Nanobody substitutions against a flagellar hook-length control protein-like domain

The target is a Pseudomonadota protein annotated as containing a flagellar hook-length control protein-like C-terminal domain, and the sequence here may be a single domain of it. The site is a mostly helical surface with exposed hydrophobic side chains among polar ones. The binder is a 116-residue nanobody.

Target sequence: MFMRGARVTFTNELMKNSVVSFMSQNTDLRNDMMLTFRVHLSDNALLLVQLFPSEGEAAEYDKGVAPLVEQIRDMGAKIDMLSGDSSHFKVAGDLRLNQLHGEAR

Starting nanobody: QVQLQESGGGLVQAGGSLRLSCVASGRIDSDTLMVWFRQAPGKERKFVAAIKRDKTDYAESVKGRFTISRDNAKNTVHLQMNSLKPEDTAVYYCHSFNPYEVLSYWGKGTQVTVSS

Predicted starting complex, target first:
């Protein structure tokens, strides 16, 4: 499994909200993305976390979102890409996704 | 495709007012984020004000002095600039970001010069 992330600081709160809305509708769970969540660091900053089956799927996702990333940079956002090979990714024994939402699917 | 054209810049004395306009050649909808940025010589482009639907946001340095508004009938965004200071001197750019098309557009800019 391959972990990807970004720390993004937007120039304003409306910009952050617009990009998050776009991602929620268009890019979240795209290209076999297994999981994503965001940590809201401040009104205009977030940490984005993404999990892919492999580096290959992450690379295909990156190609697809490159136009958005360039536009966000052109708007003055600071984007710090975060990546690392997961060597010891562990999940609790019988943890299931419905336990994270509290609802069965 | 959208083209943006700014107008309303000029020379003004400190304490004065200007009203900038940004006219879009294509239709912009309420979900389009419209932003004013400014760039002083030799400096990075900086955020000034943004509008999306009925929500607005401002850089701290301009809060209470500048007001962003939108005229949907005319595809126009305005920046009312009051109590101008010499540090407001910059080229002002209009920018649009459409979250549905992954497209953004920049105007060519309009010069604002505030003399003391």
């Amino acid at each position: 499994m391959f972990m990807r992330g970004a720390r993004v600081t937007f120039t304003n709160e409306l910009m952050k909200n617009s990009v998050v809305s776009f991602m929620s509708q268009n890019t979240d769970l795209r290209n076999d993305m297994m999981l994503t969540f965001r940590v809201h660091l401040s009104d205009n900053a977030l940490l984005l976390v993404q999990l892919f089956p492999s580096e290959g799927e992450a690379a295909e996702y990156d190609k697809g979102v490159a136009p958005l990333v360039e536009q966000i940079r052109d708007m003055g956002a600071k984007i710090d890409m975060l990546s690392g090979d997961s060597s010891h990714f562990k999940v609790a024994g019988d943890l299931r996704l419905n336990q994270l939402h509290g609802e069965a699917r | 495709q959208v083209q943006l054209q700014e107008s309303g810049g000029g020379l003004v004395q400190a304490g004065g007012s200007l009203r900038l306009s940004c006219v879009a050649s294509g239709r912009i909808d309420s979900d389009t984020l419209m932003v004013w940025f400014r760039q002083a010589p030799g400096k990075e482009r900086k955020f000034v004000a943004a509008i999306k639907r009925d929500k607005t946001d401002y850089a701290e340095s301009v809060k209470g002095r500048f007001t962003i508004s939108r005229d949907n009938a005319k595809n126009t965004v305005h920046l009312q600039m009051n109590s101008l200071k010499p540090e407001d001197t910059a080229v002002y750019y209009c920018h649009s970001f459409n979250p549905y098309e992954v497209l953004s557009y920049w105007g060519k800019g309009t010069q604002v010069t505030v003399s003391s």

All complexes here are computer models, and the outcomes drawn from them are predictions rather than measurements. Numbering runs sequentially along each chain and follows no antibody scheme.

At the start, the binder's CDR1 and CDR2 loops meet target Leu14, Met15 and Ser18. CDR3 reaches across target Ser18, Val19, Phe22, Gln25, Leu68, Gln71 and Met75, while framework residues lie against target Thr11, Asn12, Asp74 and Met75. Each design makes its substitutions in the running best, beginning with this nanobody.

1. Tyrosine 100 to proline, in CDR3, gives a better predicted binder and becomes the running best. The tyrosine lies against target Gln25, whereas the proline rests on target Phe22. Binder Phe97 gains contact with target Ile72, and binder Ser104 loses its backbone hydrogen bond to target Gln71. Proline offers a nonpolar ring to the aromatic side chain and may also hold the loop in a useful shape.

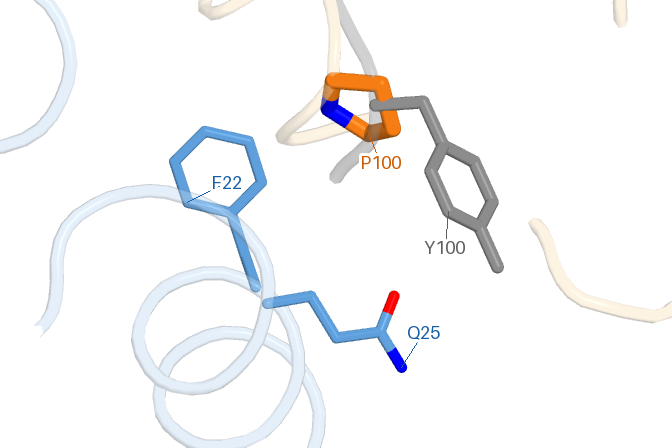
Tyrosine 100 to proline, with the old side chain in gray, the new one in orange and target Phe22 and Gln25 in blue. These views use one predicted model apiece and draw its polar contacts as dashes; the text counts only contacts that most of the models share.

2. Changing serine 104 to glycine in CDR3 leaves predicted binding about the same. The serine's packing against target Gln71 gives way to a hydrogen bond from the glycine backbone, while binder Pro100 loses contact with target Phe22. Gain and loss may cancel, and the running best keeps its serine.

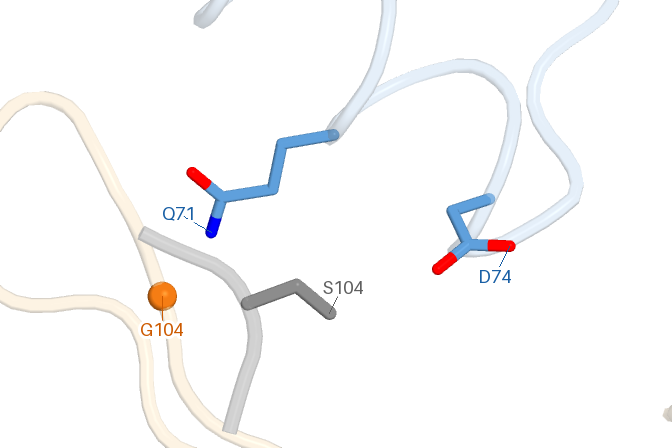
Serine 104 to glycine, beside target Gln71 and Asp74.

3. With leucine 33 to tyrosine in CDR1, the design is a far poorer predicted binder and is dropped. The leucine sits against target Leu14 and Met15, a good match for an aliphatic side chain. The variant cannot be placed reliably on the target, which suggests that a larger, hydroxyl-bearing ring fits this patch badly.

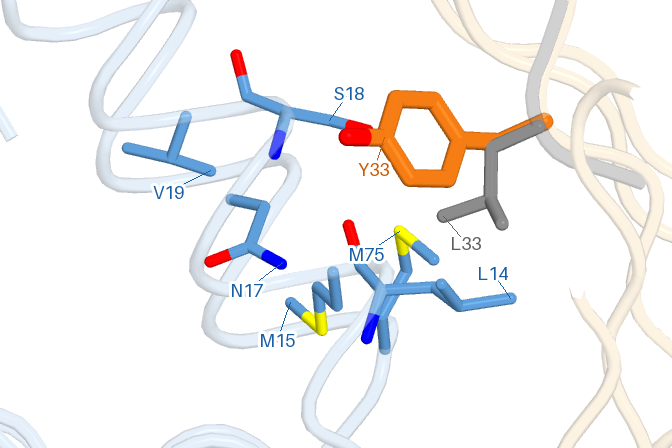
Leucine 33 to tyrosine, overlaid on the earlier pose near target Leu14, Met15, Ser18 and Met75.

4. This design combines isoleucine 51 to tyrosine in CDR2 with serine 96 to threonine and proline 100 to asparagine in CDR3. It is a poorer predicted binder and is not kept. Binder position 51 only grazes target Leu14 either way, position 96 loses a faint contact with target Gln71, and position 100 leaves target Phe22. Binder Phe97 also loses target Gln71 and Ile72, and binder Trp106 its hydrogen bond to target Asp74, although the binder's Ser104 backbone bonds to target Gln71 again. Removing the proline may loosen CDR3, but no substitution is tested alone.

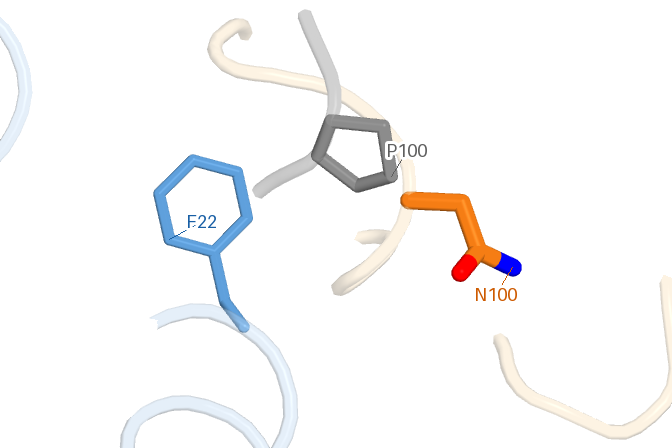
Proline 100 to asparagine, with target Phe22.

5. Lysine 52 to methionine in CDR2 comes with proline 99 to leucine and leucine 103 to glutamate in CDR3. The result is a better predicted binder, and all three enter the running best. Binder position 52 trades a hydrogen bond to target Ser18 for packing against target Leu14. Where binder Pro99 meets only target Phe22, leucine also covers target Ser18 and Val19, which binder Phe97 gives up. Binder Glu103 has no lasting contact, while the leucine it replaces brushes target Gln71. Binder Asp57 switches from packing against target Leu14 to hydrogen bonding with its backbone. Broader hydrophobic coverage is a plausible cause, though the credit cannot be divided.

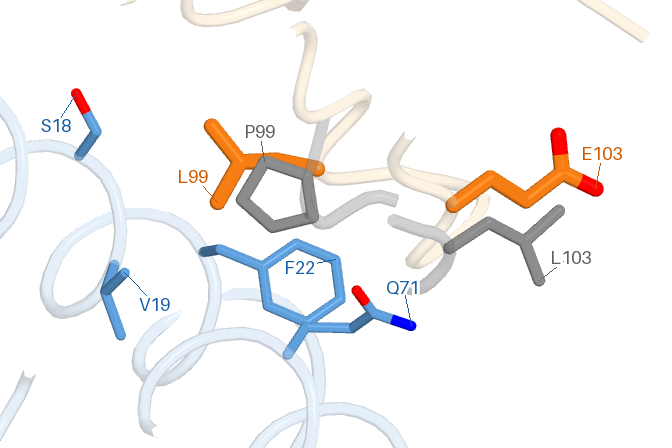
Proline 99 to leucine and leucine 103 to glutamate, with target Ser18, Val19, Phe22 and Gln71.

6. Leucine 33 to tyrosine, now in the updated running best, again yields a far poorer predicted binder. The leucine still meets target Leu14 and Met15, and the tyrosine variant has no dependable placement. The changes to the other loops apparently do nothing to accommodate the ring, so leucine stays.

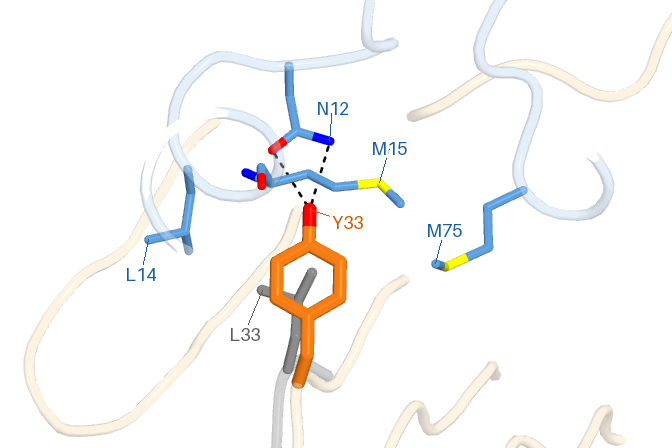
Leucine 33 to tyrosine, among target Asn12, Leu14, Met15 and Met75.

7. Substituting leucine 99 to lysine makes a poorer predicted binder, which is set aside. The leucine spans target Ser18, Val19 and Phe22, but the lysine hardly reaches even Phe22. Binder Leu33 and Phe97 pick up target Ser18, and Phe97 regains target Val19 while losing Ile72. Hydrogen bonds from binder Asp57 to the target Leu14 backbone and from binder Ser104 to target Gln71 disappear. A charged tip probably suits this largely nonpolar helix face less well.

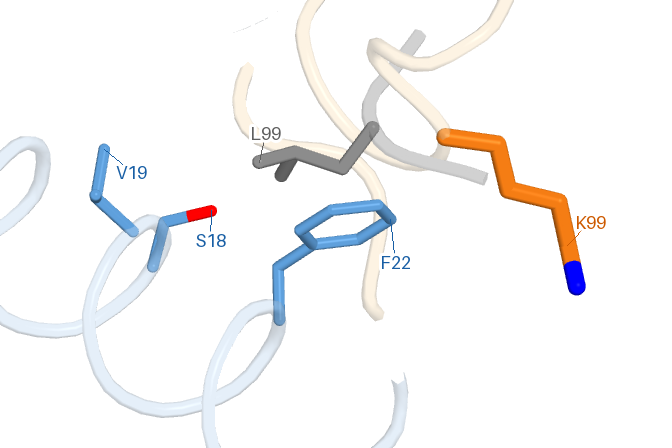
Leucine 99 to lysine, facing target Ser18, Val19 and Phe22.

8. Proline 100 to phenylalanine produces a far poorer predicted binder, and proline is retained. At this stage the proline only skims target Phe22, yet without it the model finds no convincing arrangement of the complex. Its value may therefore lie in shaping the CDR3 backbone. Bulk alone is an incomplete explanation, because the starting design accommodates tyrosine here.

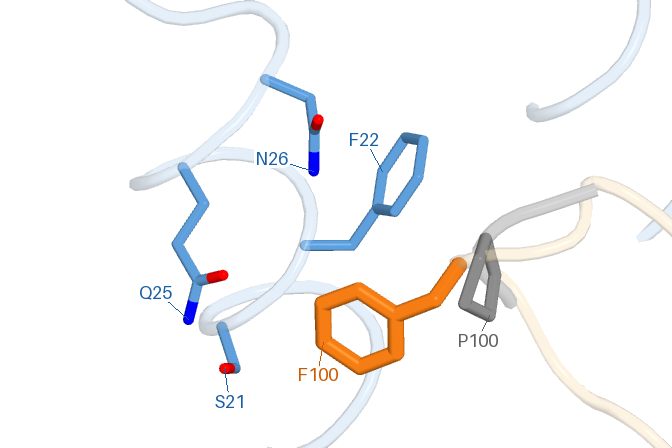
Proline 100 to phenylalanine, near target Ser21, Phe22, Gln25 and Asn26.

9. Serine 104 to glycine is tried again. This time the design is a better predicted binder and becomes the running best. A backbone hydrogen bond from glycine replaces the serine's hydrogen bond to target Gln71, and binder Phe97 loses target Ile72. Glycine may let the main chain approach the glutamine more comfortably. Since the same substitution is neutral in design 2, its benefit appears to depend on the changes made in design 5.

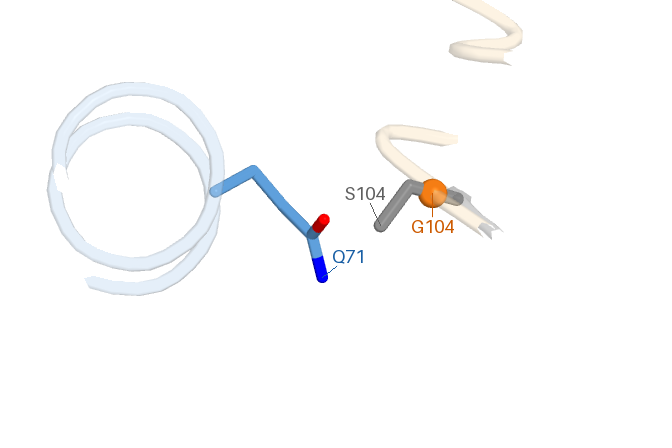
Serine 104 to glycine, with target Gln71.

10. Glutamate 103 to aspartate, in CDR3, gives a far poorer predicted binder and is discarded. The side chain keeps its charge and shortens by one carbon, and either version makes only marginal contact with target Gln71. Elsewhere, binder Met52 comes away from target Leu14. The contacts do not account for so large a drop.

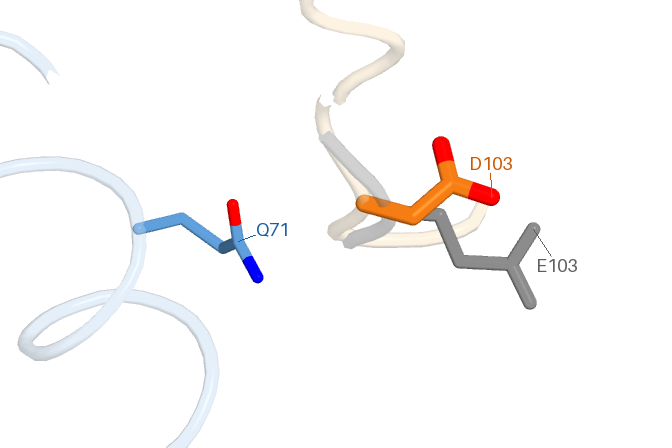
Glutamate 103 to aspartate, beside target Gln71.

11. The design carrying phenylalanine 97 to tryptophan in CDR3 is a far poorer predicted binder, so phenylalanine stays. The original ring lies against target Leu68, Gln71 and Met75, and tryptophan keeps these while adding target Met15, Val19 and Ile72. At target Leu14, however, binder Met52 loses its packing and binder Asp57 its hydrogen bond, though binder Lys55 gains contact. The larger ring may shift how CDR2 sits, so that extra contact at one position costs the wider interface.

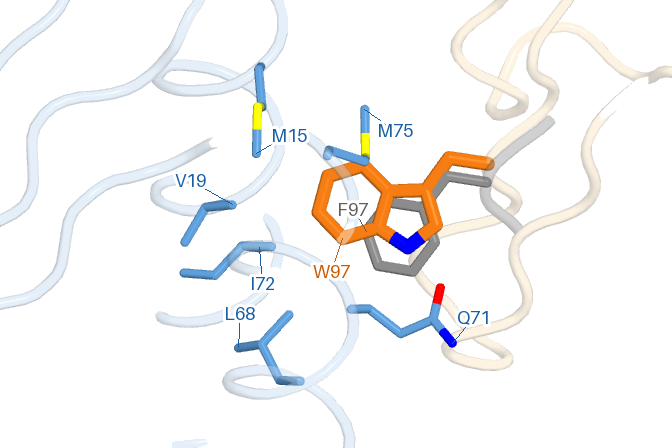
Phenylalanine 97 to tryptophan, among target Met15, Val19, Leu68, Gln71, Ile72 and Met75.

12. Changing leucine 33 to glycine leaves a far poorer predicted binder, and the running best is unchanged. Glycine has no side chain to set against target Leu14 and Met15, and no reliable complex emerges. Taken with the tyrosine designs, this suggests that the position needs a hydrophobic group of about leucine's size.

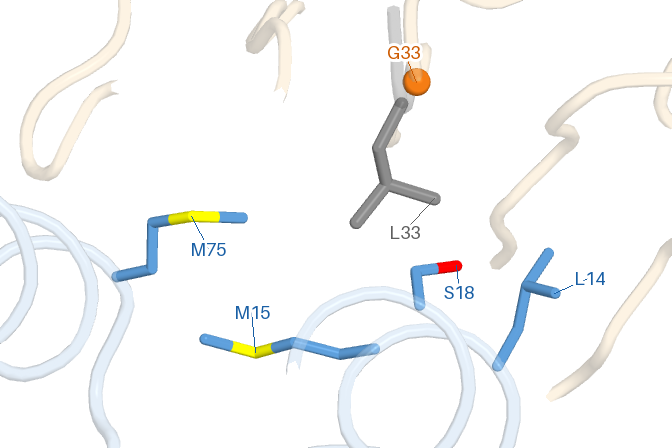
Leucine 33 to glycine, overlaid on the earlier pose with target Leu14, Met15, Ser18 and Met75.

13. With valine 35 to threonine in CDR1, the design is a better predicted binder and takes over as the running best. The side chains are similar in shape, with a hydroxyl replacing a methyl, and each just brushes target Met75. No other contact changes, so the gain remains unexplained.

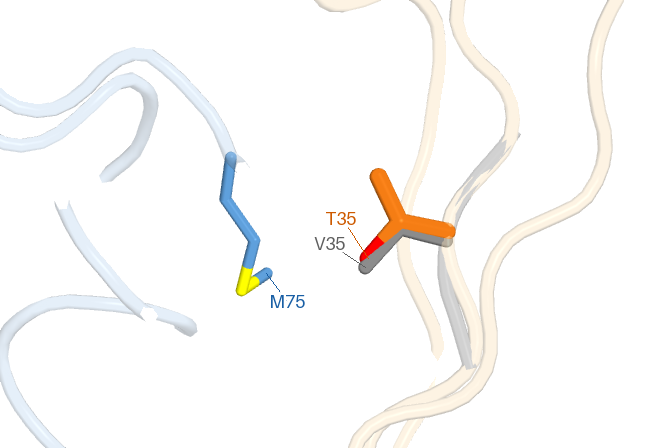
Valine 35 to threonine, near target Met75.

14. Phenylalanine 97 to tyrosine results in a far poorer predicted binder and is not carried forward. Phenylalanine nestles against target Leu68, Gln71 and Met75, while the placement of the tyrosine variant is uncertain. The only addition is a hydroxyl, which may be costly to bury in these mostly hydrophobic surroundings or may simply lack room.

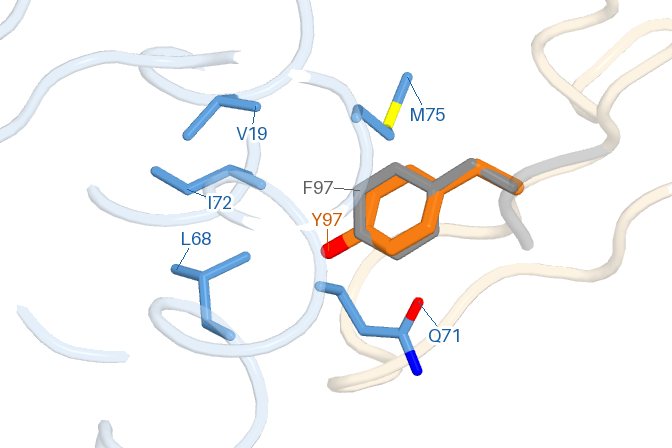
Phenylalanine 97 to tyrosine, overlaid on the earlier pose with target Val19, Leu68, Gln71, Ile72 and Met75.

15. After threonine 56 to tyrosine in CDR2, predicted binding is essentially unchanged, and the running best stands. Both residues make only glancing contact with target Leu14. The position seems peripheral enough to take a large ring without gaining from it.

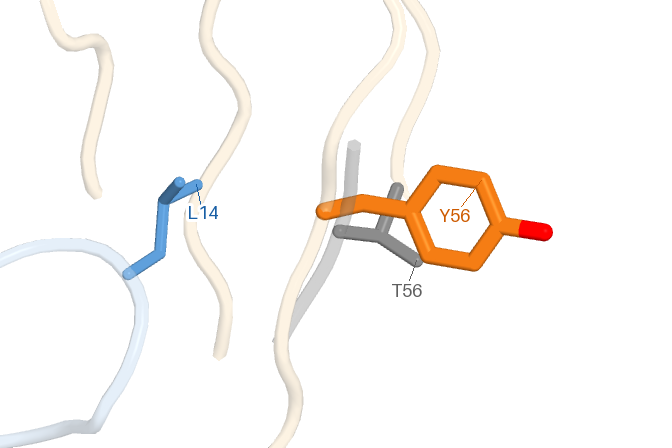
Threonine 56 to tyrosine, with target Leu14.

16. Lysine 55 to arginine, also in CDR2, gives a comparable predicted binder, and lysine is kept. Each rests against target Leu14. Both are long and positively charged, and their aliphatic stems probably serve equally well.

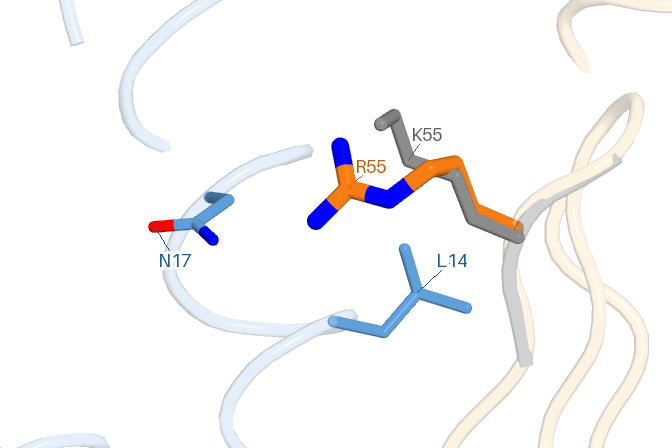
Lysine 55 to arginine, beside target Leu14 and Asn17.

17. Isoleucine 51 to leucine in CDR2 joins valine 102 to proline and glycine 104 to leucine in CDR3. Together they make a far poorer predicted binder, which is dropped. Binder position 51 still only grazes target Leu14. Position 102 loses its packing against target Phe22, Pro67 and Leu68, and position 104 its backbone hydrogen bond to target Gln71. Binder Leu99 leaves target Val19, and binder Asp57 loses its bond to the target Leu14 backbone. New packing at target Leu14 and Ser18, and relief of the like-charge pairing of binder Asp57 with target Glu13, do not compensate. A distorted CDR3 is a likely cause, but the substitutions cannot be separated.

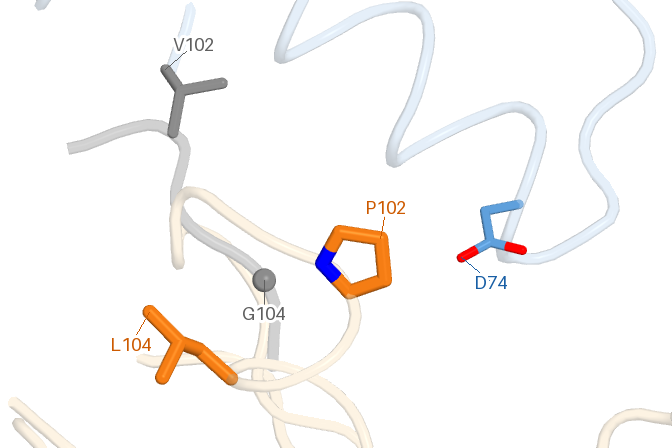
Valine 102 to proline and glycine 104 to leucine, with the old binder overlaid on the new pose near target Asp74.

The overall best is design 13, a far better predicted binder than the start, with a confidently modelled interface. It carries valine 35 to threonine, lysine 52 to methionine, proline 99 to leucine, tyrosine 100 to proline, leucine 103 to glutamate and serine 104 to glycine.

Final nanobody: QVQLQESGGGLVQAGGSLRLSCVASGRIDSDTLMTWFRQAPGKERKFVAAIMRDKTDYAESVKGRFTISRDNAKNTVHLQMNSLKPEDTAVYYCHSFNLPEVEGYWGKGTQVTVSS

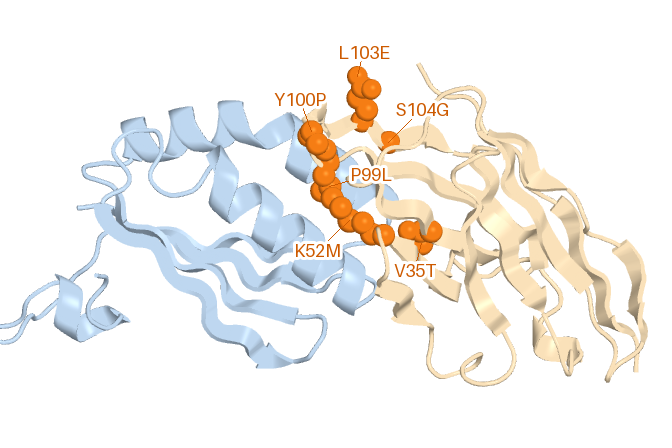
The whole final complex, with the target in pale blue, the binder in pale orange and the side chains that differ from the start as orange spheres.

For this target, the predictions favor closely fitted hydrophobic side chains across the helices. Binder Leu33 covers target Leu14 and Met15, with binder Met52 and Lys55 also meeting that leucine. Binder Phe97 sits on target Leu68, Gln71 and Met75, and binder Phe37 and His95 share the methionine. Aliphatic binder residues Leu99 and Val102 flank target Phe22, while binder Phe47 covers the target loop at Thr11 and Asn12. Hydrogen bonds link binder Asp57 to the target backbone at Glu13 and Leu14, the binder Gly104 backbone to target Gln71, and binder Trp106 to target Asp74.

The predictions also favor binder Pro100 and Thr35, and glutamate over aspartate at 103, although these make little direct contact. They disfavor tyrosine or glycine at binder position 33, tryptophan or tyrosine at 97, lysine at 99 and phenylalanine at 100, as well as combined changes that pull CDR3 away from target Phe22 and Gln71.